The target is bacterial ribonuclease H.

Target sequence: MKSVKLFSDGSCLGNPGAGGWAYILQYGDAIKKASGAEAMTTNNQMELTAAIMGLSALKQPCRVELFTDSEYVVKAISSWLAKWVATDFKGKKNADLWRRYLAAAAPHEIKASWVKGHAGHPQNEECDAMARAAAEAIKG

Starting nanobody, numbered sequentially along its chain: QLQLVESGGGLVQAGGSLRLSCTASGSTTSMGWFRQGPGKEREFVAYIKEFSGDIYYADSVKGRFTISRDNAKNTLYLQMNSLKSEDTAVYYCAAQQGYVPARLVWGKGTRVTVSS

Folding the sequences together gives this model.
């Protein structure tokens, strides 16, 4: 099983507003980057979408270390999600996105790591720039 | 190429109602309404994401406007009730195509004038 690093970030120019997501997948020297946008969304939705899209890009089961500055994403993956699934997400926002996360994550072993703002990995700084650029481009 | 055709604009008295329509010529991932009032910048009004079903409203229209979509007719609606003079604007339909790259397509707009 390959070990990969997944860096993700979301950005939103309002709440709600134009948003962007970005990821960088790294396996040794191999790098894959992508970004996308939504015309109207929230920051938490973009943070979660970035992780979903990065996981969905994997072609085989992997051990994935996910780096994000989203406490919402990290705490849910590391702790809350098991309880939310058991209660069928009663009273929880973003249930449909979390179900997409669960589907995308199912073949993989995931460890989520929180990255402190601009003091983290250069790849997370690049994801922030890509996500912001995507949000600005669709805002028009 | 995706085209958006708005209709339903017109002149209405304050307190009145109008229903705007926007028909899309192809597939979209999300759709919504924006408006531009005299001397103002374009602003968000209401938006619907087709994947999640999430609906968003600008604070200024909450409780008065309702966005909806008829998937069979590929048509977006905006029901505008309790209209105020501040709602006077050109209303634009917008739709997103794709995610990478994401592209926002705009209609030509339909004018709504609310008289006192």
């Amino acid at each position: 099983m390959k070990s990969v690093k997944l860096f993700s970030d979301g950005s939103c120019l309002g709440n709600p507003g134009a948003g962007g997501w970005a990821y960088i997948l790294q396996y040794g020297d191999a790098i894959k980057k992508a970004s996308g946008a939504e015309a109207m969304t929230t920051n938490n939705q973009m943070e979660l979408t970035a992780a979903i899209m990065g996981l969905s890009a994997l072609k085989q089961p992997c051990r994935v270390e996910l780096f994000t500055d989203s406490e919402y994403v990290v705490k849910a993956i590391s702790s809350w999600l098991a309880k939310w699934v058991a209660t069928d997400f009663k009273g929880k926002k973003n249930a449909d996105l979390w179900r997409r996360y669960l589907a995308a994550a199912a073949p993989h072993e995931i460890k989520a790591s929180w990255v402190k703002g601009h003091a983290g990995h250069p790849q997370n700084e690049e994801c922030d720039a890509m996500a912001r650029a995507a949000a600005e481009a669709i805002k028009g | 190429q995706l085209q958006l055709v708005e209709s339903g604009g017109g002149l209405v008295q304050a307190g009145g109602s109008l229903r705007l329509s926007c028909t899309a010529s192809g597939s979209t991932t999300s759709m919504g309404w924006f408006r531009q009032g005299p001397g103002k910048e374009r602003e968000f009004v209401a938006y619907i994401k087709e994947f999640s079903g999430d609906i968003y409203y600008a604070d200024s229209v909450k409780g008065r406007f309702t966005i909806s979509r008829d998937n069979a007719k590929n048509t977006l609606y905006l029901q505008m009730n309790s209209l105020k003079s501040e709602d006077t604007a050109v209303y634009y339909c917008a739709a997103q195509q794709g995610y990478v790259p994401a592209r926002l397509v705009w209609g030509k707009g339909t004018r709504v004038t609310v008289s006192s």

None of these binders was made or tested, so every structure and binding outcome is a computed prediction.

Binder Tyr99 only grazes the target strand from Ser35 to Glu38. Can the Y99L variant out-bind the template, the best design so far? No, it is predicted to fall short. The variant cannot be placed reliably on the target, so its contacts offer no explanation.

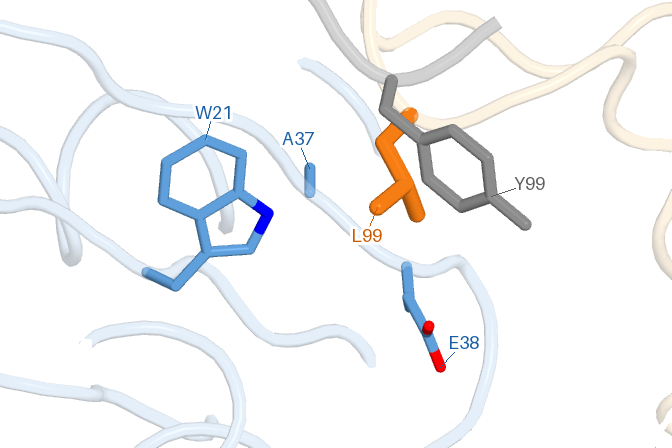
Y99L beside target Trp21, Ala37 and Glu38, with the old side chain gray, the new one orange and target residues blue. Dashes in these pictures mark polar contacts in a single prediction; the text goes by what most predictions agree on, which may be fewer bonds.

Binder Asp54 hydrogen-bonds to target Gln45. Would D54T disrupt binding? No, predicted binding looks undisturbed, and the template stays. Thr54 has no lasting contact, while binder Lys49 gains a hydrogen bond to the backbone of target Met40. The bond to Gln45 may be worth little, or the new one may offset it.

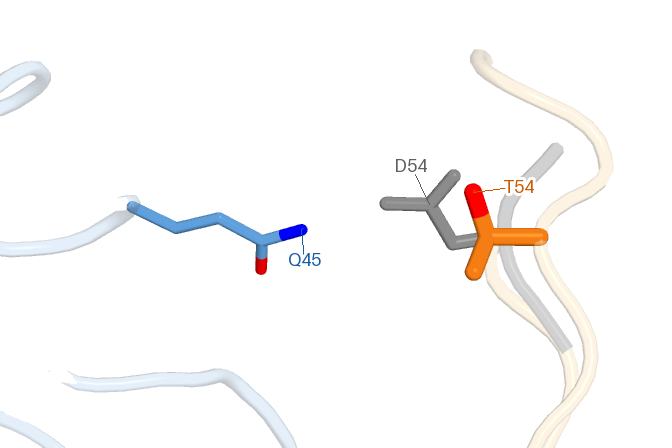
D54T beside target Gln45.

Binder Pro101 makes no consistent contact with the target. Is P101N a gain, a loss or a wash? A predicted gain, and this variant becomes the template. Asn101 forms a backbone-to-backbone hydrogen bond with target Ser35. Binder Tyr99 now rests against target Glu38 and binder Arg103 against target Ala137, while binder Lys49 bonds to the target's Met40 backbone. Asparagine has the backbone NH that proline lacks, and its side chain may favor a loop shape that pairs with the strand.

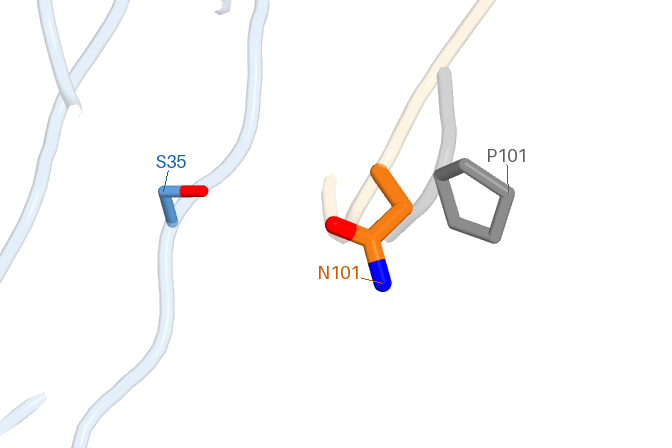
P101N beside target Ser35.

In this template, binder Phe51 merely brushes target Asp96. Can the F51W variant bind better? No, it is predicted to do worse. Trp51 finds no stable partner, and binder Ala102 leaves target Ala37. In this pose, the larger ring seems to add bulk with nothing to hold it.

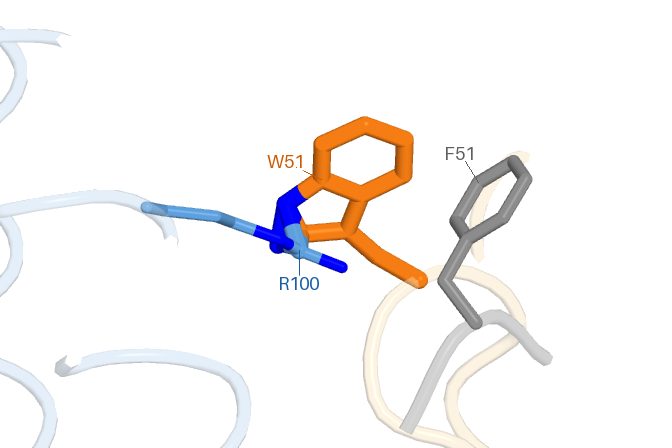
F51W beside target Arg100.

Binder Asn101 pairs its backbone with that of target Ser35. Would N101Q disrupt binding? Yes, predicted binding is severely disrupted. Gln101 loses the bond, and binder Ala102, Arg103 and Trp106 part from target Ala37, Ala137 and Gly140, respectively. Glutamine also has a backbone NH, so removing proline is not enough: the shorter asparagine probably helps shape the loop.

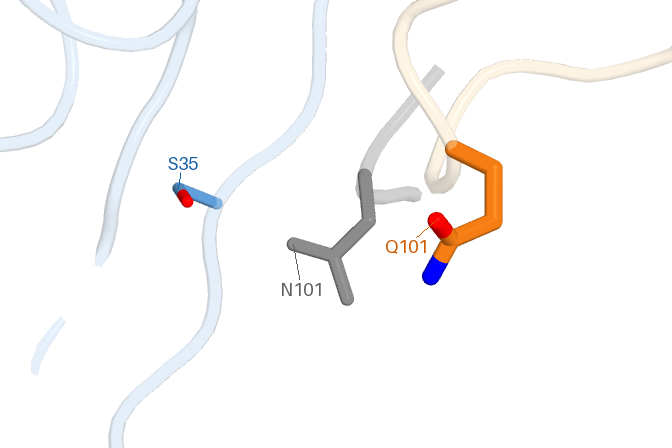
N101Q beside target Ser35.

Binder Ser52 lies just within reach of target Asp96. Is S52I a gain, a loss or a wash? A predicted loss. Ile52 still only skims Asp96, while binder Arg103 and Trp106 lose their contacts with target Ala137 and Gly140. A branched hydrophobic group may be a poor neighbor for a carboxylate.

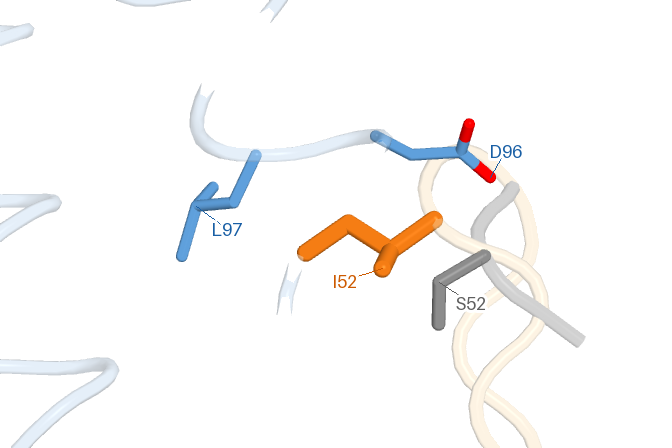
S52I beside target Asp96 and Leu97.

Binder Arg103 lies against Ala137 on a target helix. Can the R103F variant out-bind the template? No, it falls far short in the prediction. Phe103 makes only glancing contact with target Ile138, and binder Gln96 and Trp106 separate from target Ile138 and Gly140. A rigid ring probably cannot follow this surface as flexible arginine does.

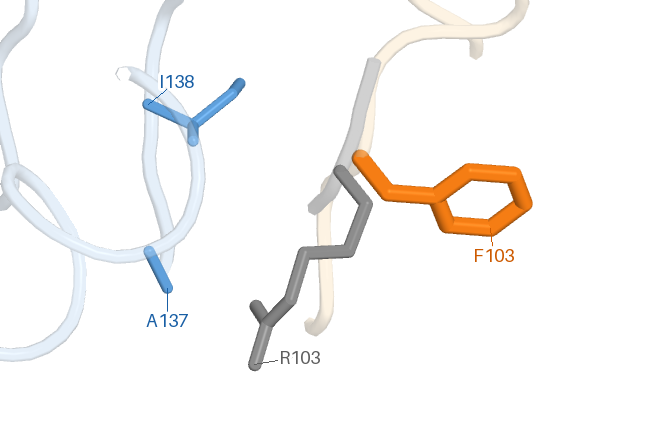
R103F beside target Ala137 and Ile138.

Binder Val100 sits against target Trp21. Would V100T disrupt binding? Yes, modelled binding suffers badly. Thr100 still meets Trp21, but binder Ala102, Arg103 and Trp106 lose their packing against the target. Threonine is shaped much like valine, so the likely cost is a hydroxyl where the target's aromatic ring prefers a methyl group.

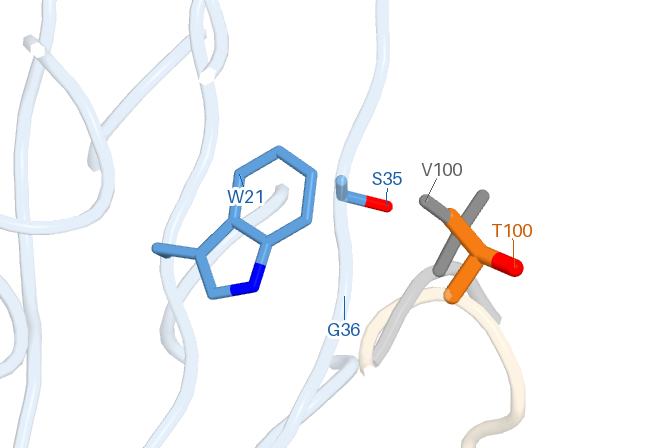
V100T beside target Trp21, Ser35 and Gly36.

Binder Lys49 forms a salt bridge with target Glu38, leans on target Thr41, and hydrogen-bonds to the target's Thr41, Gln45 and Met40 backbone. Is K49S a gain, a loss or a wash? A large predicted gain, and the replacement joins P101N in the template.

Ser49 hydrogen-bonds to Glu38, as binder Ser30 and Tyr47 now do, and Tyr47 also packs against it. Binder Tyr99, Ala102 and Trp106 each give up a packing contact. Despite its many bonds, the long lysine may have propped the surfaces apart, whereas serine lets several hydroxyls gather around the carboxylate.

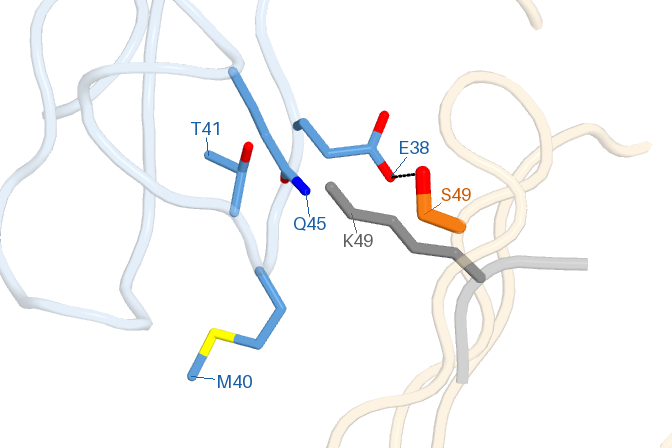
K49S beside target Glu38, Met40, Thr41 and Gln45.

Binder Leu104 touches both Ala39 and Ile138 of the target. Can the L104I variant beat the template? No, its predicted binding is far weaker. Ile104 keeps Ile138 but loses Ala39. Moving the branch closer to the backbone apparently stops the side chain from bridging the target's loop and helix.

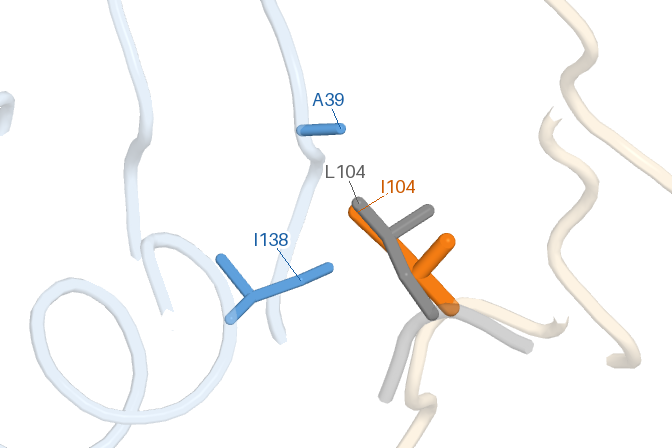
L104I beside target Ala39 and Ile138.

Binder Tyr56 covers target Pro16, Met40 and Thr41 and hydrogen-bonds to target Gln45. Would Y56L disrupt binding? No, computed binding is about the same, and the template keeps tyrosine. Leu56 holds only Met40 and Thr41. Binder Asp54 settles against Gln45, while binder Tyr47 loses a bond to the target's Ala39 backbone. Hydrophobic cover for Met40 and Thr41 may be what matters here.

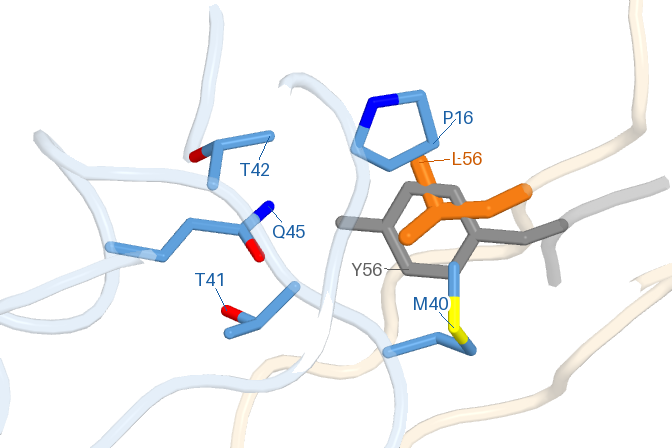
Y56L beside target Pro16, Met40, Thr41 and Gln45.

With Ser49 in the template, binder Phe51 nestles among the target's helical residues Thr49, Ile52, Met53, Leu97 and Arg100, with a backbone hydrogen bond to Arg100. Is F51W in this setting a gain, a loss or a wash? A predicted gain, and it is carried into the template.

Trp51 keeps those contacts and adds a hydrogen bond to target Thr49. Binder Tyr99 and Ala102 regain target Glu38 and Ala37, though binder Tyr47 loses its Glu38 packing and its bond to target Ala39. The same replacement fared worse alongside Lys49, which suggests that K49S lets the ring reach a pocket where indole's size and NH are useful.

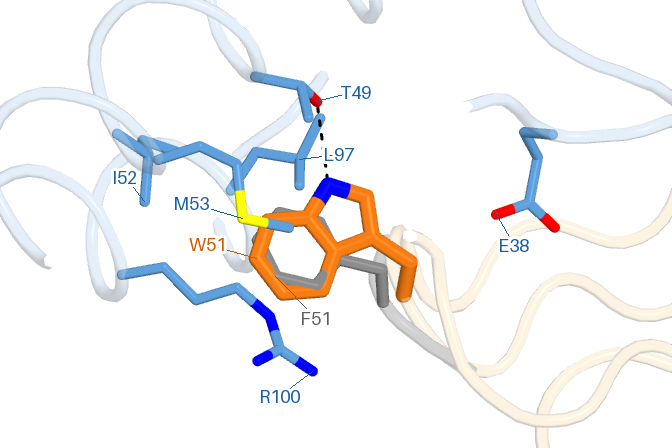
F51W among target Thr49, Ile52, Met53, Leu97 and Arg100.

Binder Trp51 occupies that pocket and bonds to target Thr49. Can the W51Y variant out-bind the template? No, it is predicted to fall far short. Tyr51 touches the same residues but lacks the Thr49 bond. Binder Tyr47 recovers its two contacts, while binder Ala102 and Arg103 lose theirs. Tyrosine probably fills the pocket less fully and, unlike phenylalanine, may bury an unpaired hydroxyl.

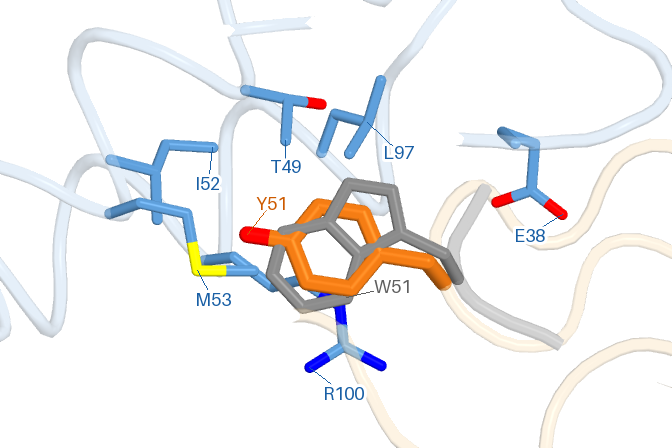
W51Y among target Thr49, Ile52, Met53, Leu97 and Arg100.

Binder Asp54 still hydrogen-bonds to target Gln45. Would D54E disrupt binding? No, predicted binding hardly moves, and aspartate stays. The longer Glu54 only grazes Gln45. Together with D54T, this suggests that the bond is dispensable.

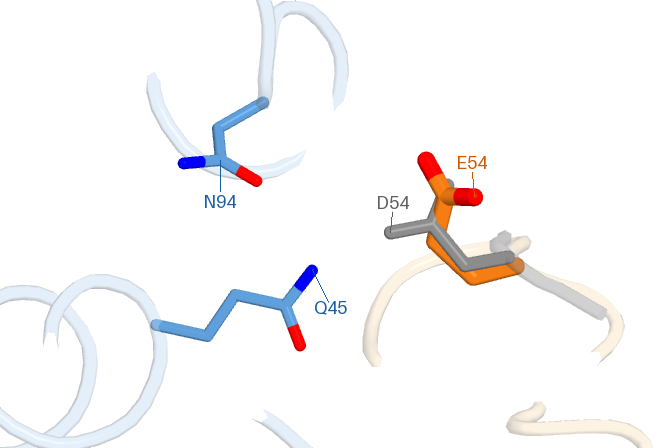
D54E beside target Gln45 and Asn94.

Binder Gly53 has only faint contact with target Asp96. Is G53L a gain, a loss or a wash? A large predicted loss. Leu53 presses against target Ala95 and Asp96, but binder Ser49 loses its hydrogen bond to target Glu38. The added bulk may shift the binder, or the loop may need glycine's backbone freedom.

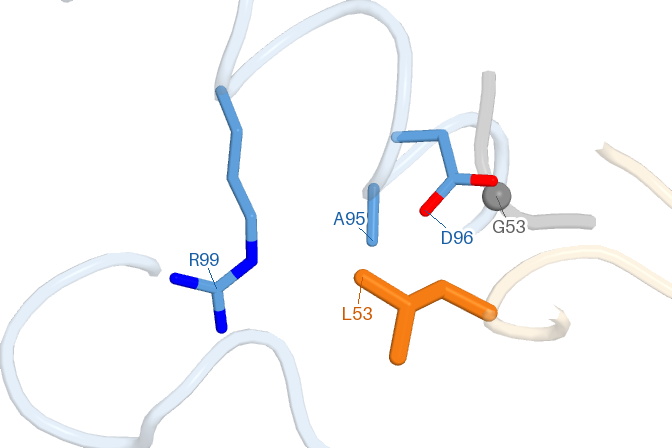
G53L beside target Ala95, Asp96 and Arg99, with the old binder laid onto the new pose.

The best design is P101N+K49S+F51W, which has a confidently modelled interface and is predicted to bind far better than the starting nanobody.

Its sequence is: QLQLVESGGGLVQAGGSLRLSCTASGSTTSMGWFRQGPGKEREFVAYISEWSGDIYYADSVKGRFTISRDNAKNTLYLQMNSLKSEDTAVYYCAAQQGYVNARLVWGKGTRVTVSS

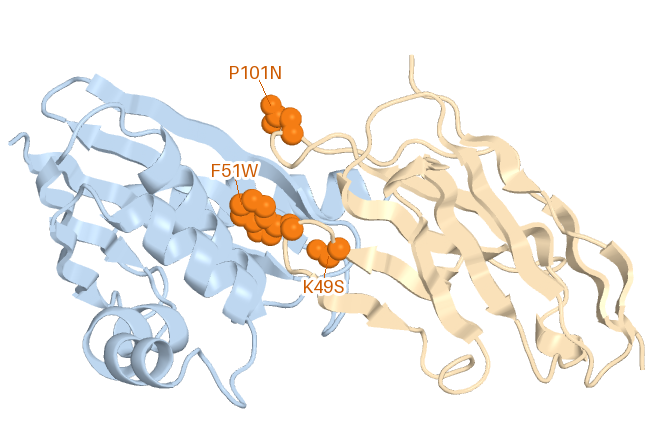
The whole final complex, with the target pale blue, the binder pale orange and side chains that differ from the start as orange spheres.

The predictions favor a binder that holds both the target strand from Ser35 to Glu38 and the helical pocket around target Met53. At binder position 49 they prefer small, polar serine, bonding to Glu38 alongside binder Ser30. With that serine present, binder position 51 does best with tryptophan in the pocket. Along the strand and its surroundings, the favored binder residues are Tyr99, nonpolar Val100 against target Trp21, Asn101 for backbone pairing, flexible Arg103 against target Ala137, and Leu104 bridging target Ala39 and Ile138.

Binder position 54 tolerates threonine or glutamate, and position 56 tolerates leucine. The predictions discourage lysine at binder position 49, tyrosine at 51, bulky hydrophobic groups at 52 and 53, leucine at 99 and phenylalanine at 103. At binder positions 100, 101 and 104, even the close chemical relatives tried carry a large predicted cost.